Interviewer: The target is the PAZ domain of Drosophila melanogaster Argonaute-2: LERFSLKAKINNTTNLDYSRRFLEPFLRGINVVYTPPQSFQSAPRVYRVNGLSRAPASSETFEHDGKKVTIASYFHSRNYPLKFPQLHCLNVGSSIKSILLPIELCSIEE

The starting binder is a 124-residue nanobody: QVQLQESGGGLVQAGGSLRLSCTTSGFTSSNALMSWFRQAPGEEREFVGAILWSSGETDYADSVKGRFTISRDNAKNTFYLQMNSLKTEDTAVYYCAKSDTRTALPEPWSPAYWGQGTQVTVSS

Modelled complex:
């Protein structure tokens, strides 16, 4: 119940658009605990979910060291290949800035 | 080459107001996110607020909402931080910054371009 899995709700990638549309209203306003990979040596942090990313982690990009890289390739380069790069990320940012978390690294705060 | 230069810092009494300016050059991206950060001695650099250059839409840290306002002047290639109802806790070096994208990972967020910083000191 408590880890009512975000993974289980969007595990069927062939229906991702339908899953996204059904899941986003459920997700908005929920607090999640983001736990970075242990090798990143960063503490877990609570975020409030605003939605899902527009693209999966395998194709969603951000700027790193002056280059656009995908979220999945970034984690791979940090020796933590994502287990589910085909899934969208949680968006926990503001209206003008997206802050994206791979879902597999998030759990629902009780 | 993107260059950012802050101005307008100084000493001000608590409850007072101050306006910082950030003059930009080499700016070409319509999706640029322009932001203000601050750093007090011994503290980590802290996000203050941001403006999306194309739309003028803004966002602010909770600690400054209602007191600080960001605006822009496209003709002067300048954006501003208007600081009202200043508190001693607002004492810091303030930096302007530019990001080429609106997408980030969780901390640390580090914009691509930074100014040199301007000191703001709020006395009691």
């Amino acid at each position: 119940l408590e880890r009512f899995s975000l993974k289980a709700k969007i595990n069927n990638t062939t229906n991702l658009d339908y899953s996204r549309r059904f899941l986003e209203p459920f997700l908005r306003g929920i607090n999640v605990v983001y736990t970075p990979p242990q090798s990143f040596q960063s503490a877990p942090r609570v975020y409030r979910v605003n939605g899902l990313s527009r693209a999966p982690a395998s194709s969603e990009t951000f700027e790193h060291d002056g280059k656009k890289v995908t979220i999945a390739s970034y984690f791979h380069s940090r020796n933590y290949p994502l287990k589910f790069p085909q899934l969208h990320c949680l968006n926990v940012g503001s209206s003008i800035k997206s802050i994206l978390l791979p879902i597999e690294l998030c759990s629902i705060e009780e | 080459q993107v260059q950012l230069q802050e101005s307008g810092g100084g000493l001000v009494q608590a409850g007072g107001s101050l306006r910082l300016s950030c003059t930009t050059s080499g700016f070409t991206s319509s999706n640029a996110l322009m932001s203000w950060f601050r750093q007090a001695p011994g503290e980590e650099r802290e996000f203050v607020g941001a403006i999306l250059w194309s739309s003028g839409e803004t966002d602010y840290a909770d600690s400054v909402k209602g007191r600080f306002t960001i605006s822009r002047d496209n003709a002067k290639n300048t954006f501003y931080l208007q600081m009202n109802s200043l508190k001693t806790e607002d004492t810091a070096v303030y930096y302007c910054a530019k990001s080429d994208t609106r997408t980030a990972l969780p901390e640390p967020w580090s914009p691509a371009y930074w100014g040199q910083g301007t000191q703001v000191t709020v006395s009691s």

How does it sit on the target?

Designer: It has no reliably predicted placement. All structures and binding effects here are computed, not measured in a laboratory. Numbering runs sequentially along each chain, rather than following an antibody scheme.

Interviewer: The first trial puts arginine in place of Glu57 in the binder's CDR2 loop and, in CDR3, serine in place of both Thr101 and Ala104 and glycine in place of Pro108. What happens?

Designer: Predicted binding is greatly improved, making this the current lead. The nanobody settles into a pose, with Ser104 hydrogen bonding backbone to backbone with target Ser98 and Leu100. The other new residues only graze the target, though no single mutation can take the credit.

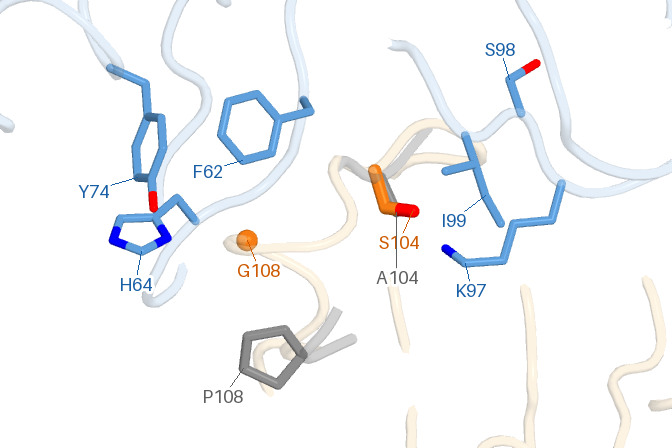
Serine in place of Ala104 and glycine in place of Pro108, old side chains gray and new orange, with target residues including Phe62, His64 and Ser98 in blue. In every panel, a dashed line is a polar contact in that particular model; the text goes by what most predictions agree on, which may be fewer bonds.

Interviewer: What about asparagine in place of Trp109, in CDR3?

Designer: That is expected to hurt. Tryptophan rests against target Lys97, while the smaller asparagine finds no lasting partner. New hydrogen bonds elsewhere apparently cannot make up for the lost ring.

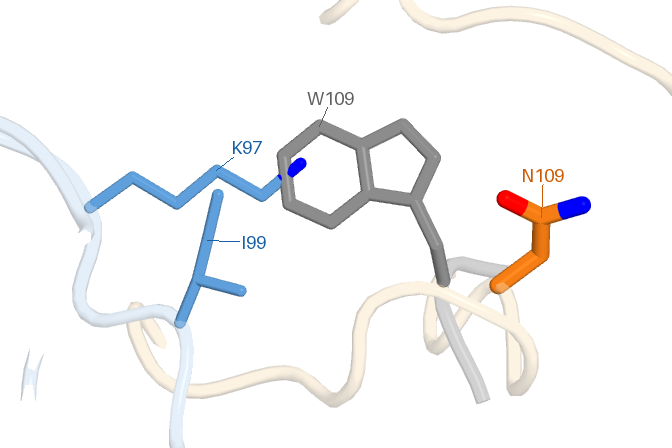
Asparagine in place of Trp109, near target Lys97 and Ile99.

Interviewer: And methionine in place of Leu105, in the same loop?

Designer: It is superior by the score and joins the current lead. Both side chains nestle against target Phe62, Ile71, Tyr74 and Phe75. Methionine gives up target Leu100, but its flexible, unbranched chain may fit this hydrophobic pocket more comfortably, letting binder Trp109 reach target Phe62 and Glu63.

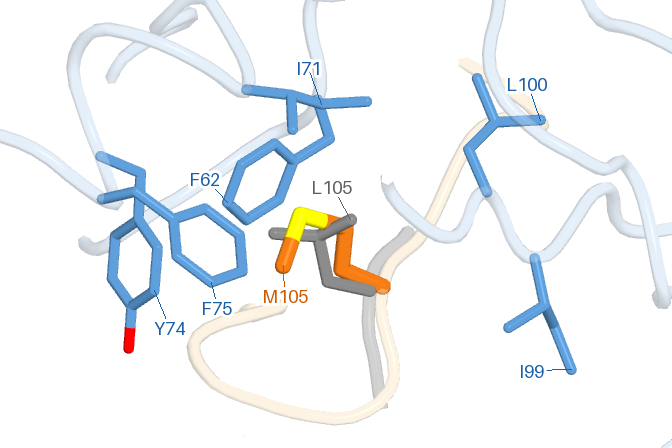
Methionine in place of Leu105, among target Phe62, Ile71, Tyr74 and Phe75.

Interviewer: How does valine in place of Met105 fare?

Designer: Predicted binding is reduced. Valine keeps target Phe62 and Tyr74 but loses Ile71 and Phe75, so it is probably too short to fill the pocket.

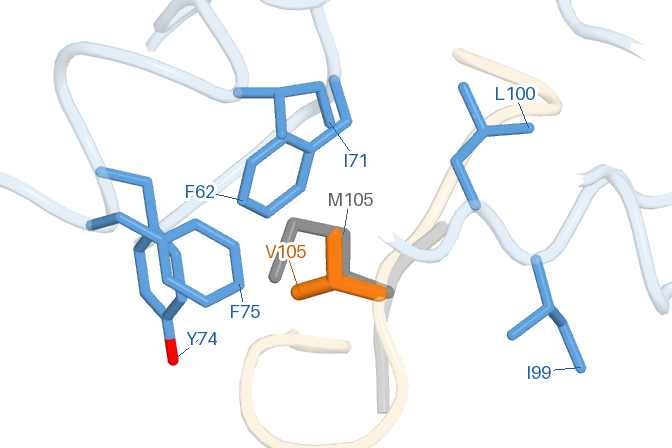
Valine in place of Met105, among target Phe62, Ile71, Tyr74 and Phe75.

Interviewer: What about isoleucine in place of Thr58, in CDR2?

Designer: It is inferior by the score. Either residue only brushes target Ile96, so the cost may be indirect: binder Leu52 and Arg102 both lose their packing against that isoleucine.

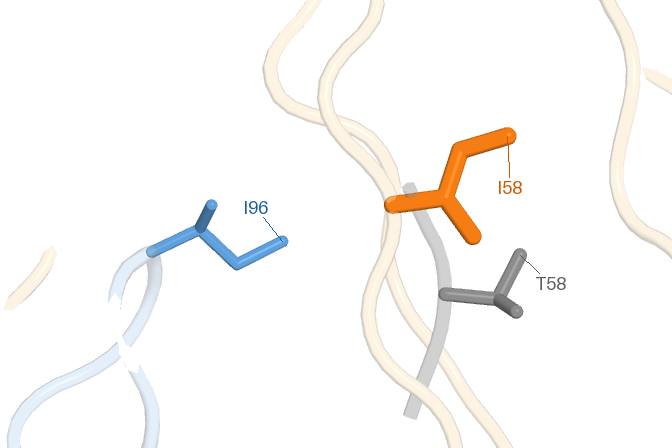
Isoleucine in place of Thr58, beside target Ile96.

Interviewer: And histidine in place of Ser101, in CDR3?

Designer: That is expected to hurt badly. Serine hardly meets the target, whereas histidine hydrogen bonds to target Thr61 and leans on Lys68. However, binder Asp100 loses its backbone bond to target Glu63, and Met105 loses target Tyr74. The larger ring seems to unsettle the loop.

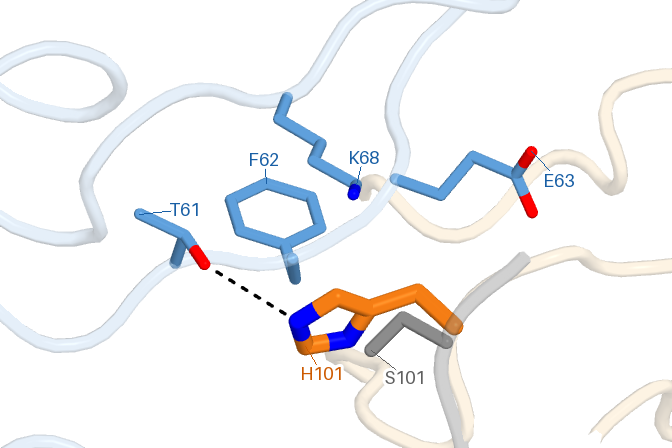
Histidine in place of Ser101, near target Thr61, Glu63 and Lys68.

Interviewer: This trial combines asparagine in place of Asp59, histidine in place of Arg102, methionine in place of Pro106 and leucine in place of Gly108. What follows?

Designer: Predicted binding is sharply reduced, and the pose changes. Pro106 fits against target Tyr34, Tyr47, Ile99 and Leu101, whereas its replacement lies by target Leu6 and Phe84. The bond from Gly108 to target His64 also disappears. Any of these mutations could contribute.

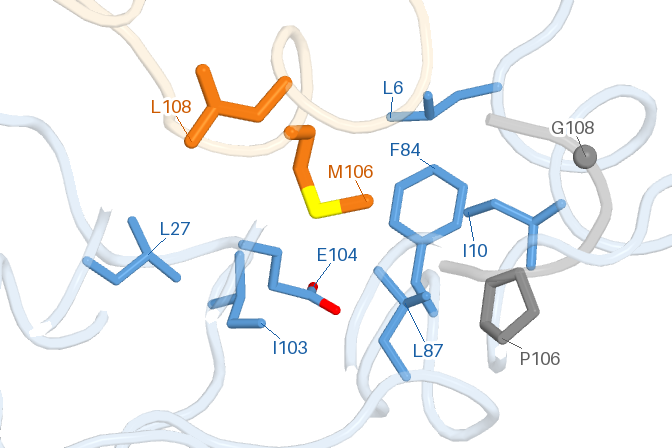
Methionine in place of Pro106 and leucine in place of Gly108, with the old binder overlaid on the new pose near target Leu6, Phe84 and Leu87.

Interviewer: What about phenylalanine in place of Ser29, serine in place of Arg102, isoleucine in place of Met105 and leucine in place of Trp109?

Designer: The set is far inferior by the score. Position 29, in CDR1, makes no lasting contact either way. Ser102 lacks arginine's bonds to the target backbone at Ser95 and Ile96, Ile105 misses target Phe75, and Leu109 trades tryptophan's partners for target Ile99. These losses may add up.

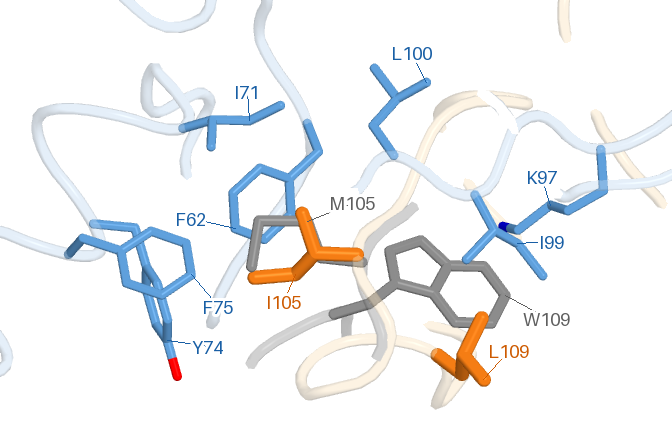
Isoleucine in place of Met105 and leucine in place of Trp109, near target Phe62, Phe75 and Ile99.

Interviewer: And glycine in place of Ser104?

Designer: It is expected to hurt. Backbone pairing with target Ser98 and Leu100 survives, but the hydroxyl's bond to the Ser98 backbone and the packing against target Lys97 go. Glycine may also loosen the loop.

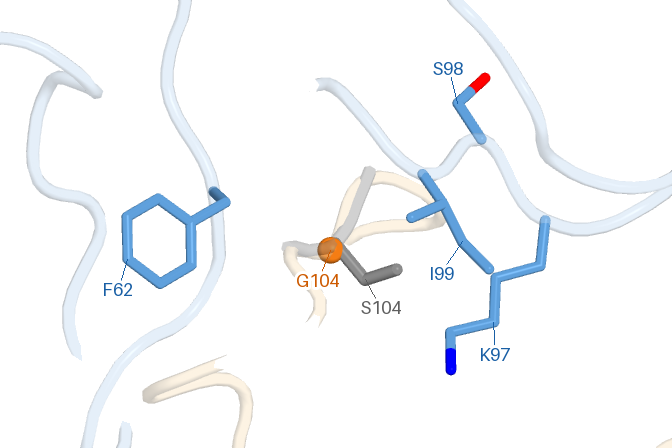
Glycine in place of Ser104, beside target Lys97 and Ser98.

Interviewer: What does tyrosine in place of Arg102 do?

Designer: Predicted binding is reduced. Tyrosine lies along target Ile96, Lys97 and Ser98 and preserves the backbone pairing, but loses arginine's side-chain bonds to target Ser95 and Ile96. Their backbone carbonyls probably suit arginine's hydrogen bond donors better than an aromatic ring.

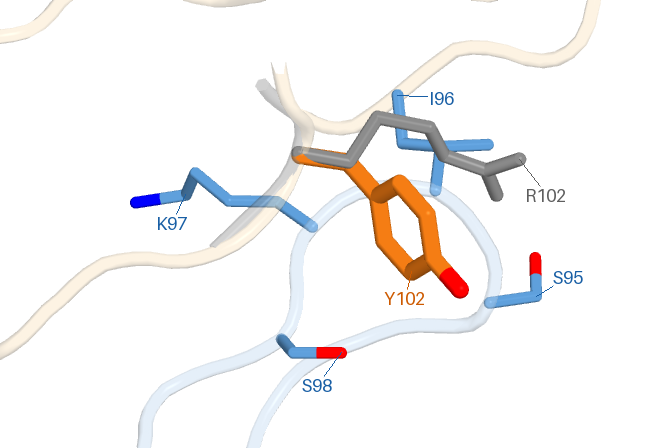
Tyrosine in place of Arg102, along target Ser95 through Ser98.

Interviewer: How about histidine in place of Ala112, late in CDR3?

Designer: It is inferior by the score. Histidine keeps the backbone bond to target Glu63 and adds a bond to target Gly66, but binder Arg102 lets go of the target backbone at Ser95 and Ile96. That loss may outweigh the local gain.

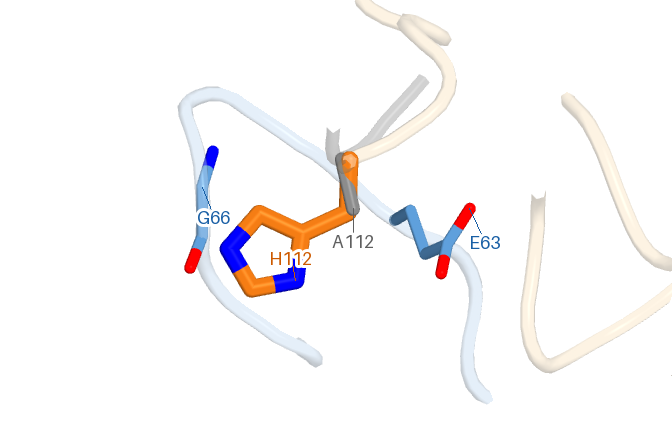
Histidine in place of Ala112, near target Glu63 and Gly66.

Interviewer: What comes of tyrosine in place of Leu52, glutamine in place of Pro106, glutamate in place of Ser110 and arginine in place of Pro111?

Designer: Together they are expected to hurt greatly, and no dependable pose emerges. In the current lead, Leu52 meets target Ile96, Pro106 occupies a hydrophobic patch, and Ser110 pairs with the backbone of target Glu63. Polar glutamine may suit that patch poorly, but its effect is not isolated.

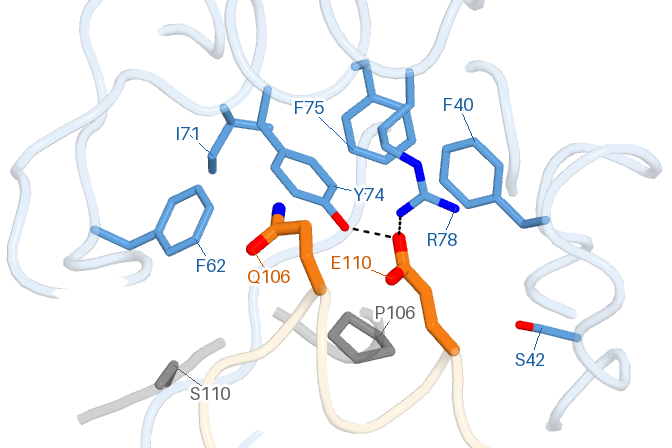
Glutamine in place of Pro106 and glutamate in place of Ser110, with target Phe40, Phe62 and Tyr74.

Interviewer: And isoleucine in place of Asp59, in CDR2?

Designer: Predicted binding is greatly reduced, and the placement becomes uncertain. Aspartate hydrogen bonds to target Ser94 and lies against Ile96. Isoleucine's side chain cannot form that bond, which suggests that this polar contact helps anchor the nanobody.

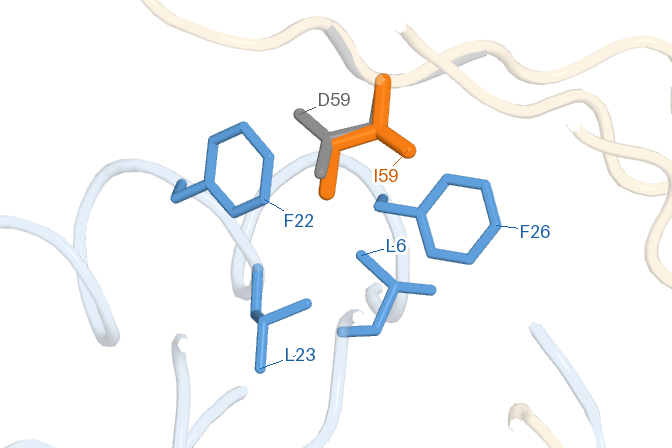
Isoleucine in place of Asp59, with the old binder overlaid on the new pose near target Phe22, Leu23 and Phe26.

Interviewer: What about histidine in place of both Arg102 and Ser110, phenylalanine in place of Gly108 and tyrosine in place of Trp109?

Designer: By the score, this is far inferior. The original residues hold both sides of the site, around target Glu63 and Ile96. With no trustworthy new pose, contacts cannot tell us which mutation matters most.

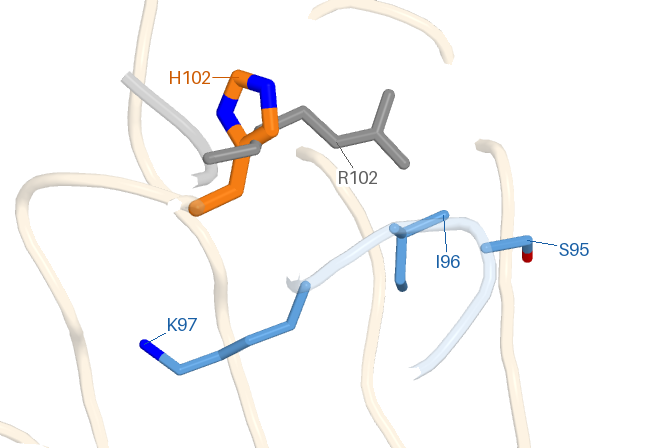
Histidine in place of Arg102, with target Ser95, Ile96 and Lys97.

Interviewer: How does glutamine in place of Thr103, in CDR3, fare?

Designer: It is expected to help slightly and is carried into the current lead. Like threonine, it rests on target Leu100, but it adds hydrogen bonds to target Glu60 and the Thr61 backbone, probably because its amide reaches farther.

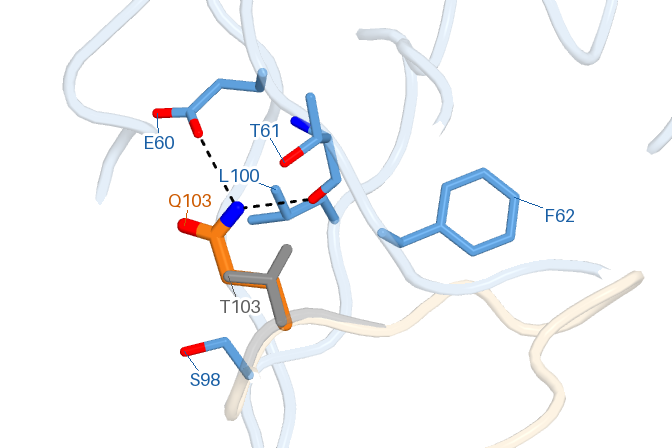
Glutamine in place of Thr103, near target Glu60, Thr61 and Leu100.

Interviewer: And glutamate in place of Arg57, restoring the starting residue?

Designer: Predicted binding is essentially unchanged, so arginine stays. Both hydrogen bond to target Ser95, and glutamate also touches target Ile96. The sign of the charge seems unimportant here.

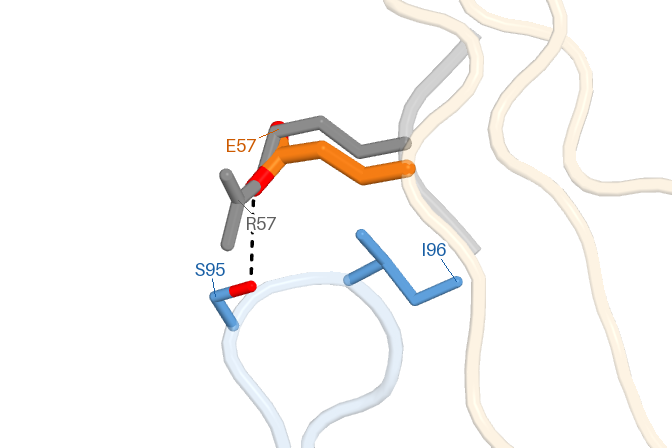
Glutamate in place of Arg57, beside target Ser95 and Ile96.

Interviewer: What happens with leucine in place of Ala50, proline in place of Thr58, histidine in place of Ser104 and tryptophan in place of Met105?

Designer: They are expected to hurt severely, leaving no reliable pose. Ala50 and Thr58 only skim target Ile96, while Ser104 and Met105 sit at the heart of the interface. Crowding there is plausible, although proline could also distort CDR2.

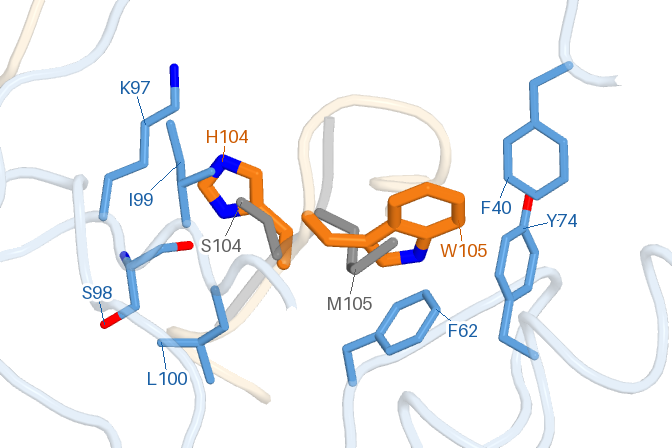
Tryptophan in place of Met105 and histidine in place of Ser104, with target Phe62, Tyr74 and Ser98.

Interviewer: What does histidine in place of Ala112 do now that the binder carries Gln103?

Designer: It is about level by the score, and alanine stays. Histidine again bonds to target Gly66, this time giving up the backbone bond to target Glu63. Binder Arg102 keeps its bonds, which may explain why the earlier penalty is absent.

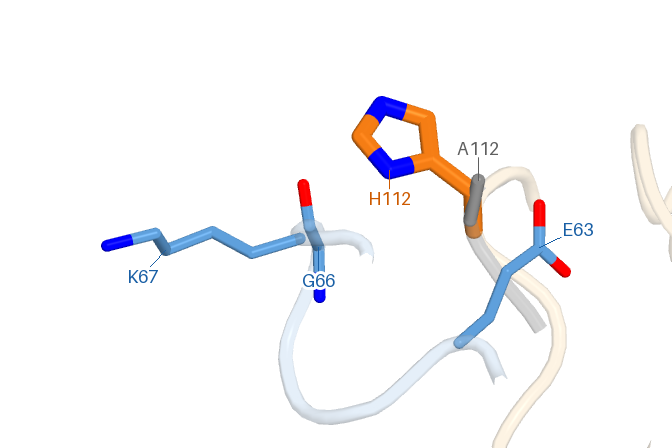
Histidine in place of Ala112, near target Glu63, Gly66 and Lys67.

Interviewer: And glutamate in place of Arg57, threonine in place of Gln103, leucine in place of Met105 and proline in place of Gly108?

Designer: Predicted binding is greatly reduced. Glutamine's hydrogen bonds vanish, and Pro108 presses on target Phe62 and Tyr74 without glycine's backbone bond to target His64. Proline is rigid and lacks a backbone NH, making it a suspect, but Thr103 and Leu105 are each less favored on their own too.

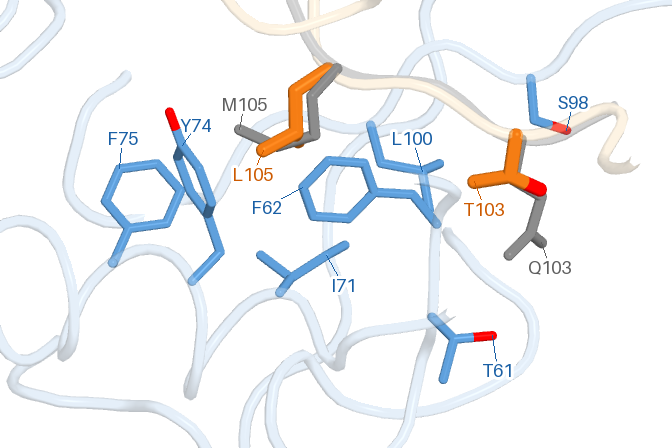
Leucine in place of Met105 and threonine in place of Gln103, near target Thr61, Phe62 and Leu100.

Interviewer: Which design comes out best overall?

Designer: The one carrying Arg57, Ser101, Gln103, Ser104, Met105 and Gly108. Its predicted binding is far better than the starting design's, though the modelled interface is only moderately certain. Its sequence is: QVQLQESGGGLVQAGGSLRLSCTTSGFTSSNALMSWFRQAPGEEREFVGAILWSSGRTDYADSVKGRFTISRDNAKNTFYLQMNSLKTEDTAVYYCAKSDSRQSMPEGWSPAYWGQGTQVTVSS

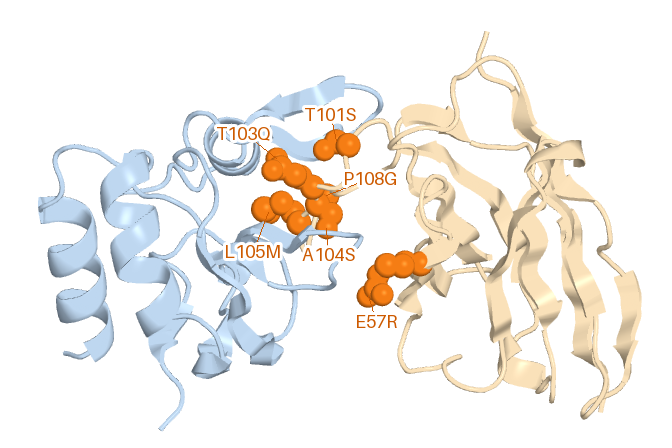
The whole final complex, with the target pale blue, the binder pale orange and side chains that differ from the start as orange spheres.

Interviewer: So what does this target want from a binder?

Designer: The predictions favor a CDR3 that pairs with the target's strands, through binder Arg102 and Ser104 around target Ser98 and through binder Ser110 at target Glu63. Its hydrophobic center works best with long, flexible methionine at 105 in the target's Phe62, Ile71, Tyr74 and Phe75 pocket, and a broad tryptophan at 109. Pro106 and Gly108 appear to fit well, though neither is changed alone.

Around that center, they favor hydrogen bonding side chains on the binder: aspartate at 59, arginine at 102, serine at 104 and, modestly, glutamine at 103. Position 57 accepts either charge. They disfavor a bulky ring at 101, a short side chain at 105 or 109, glycine at 104 and isoleucine at 58 or 59. Above all, they argue against gaining a local contact at the expense of the loop's existing hydrogen bonds and pocket fit.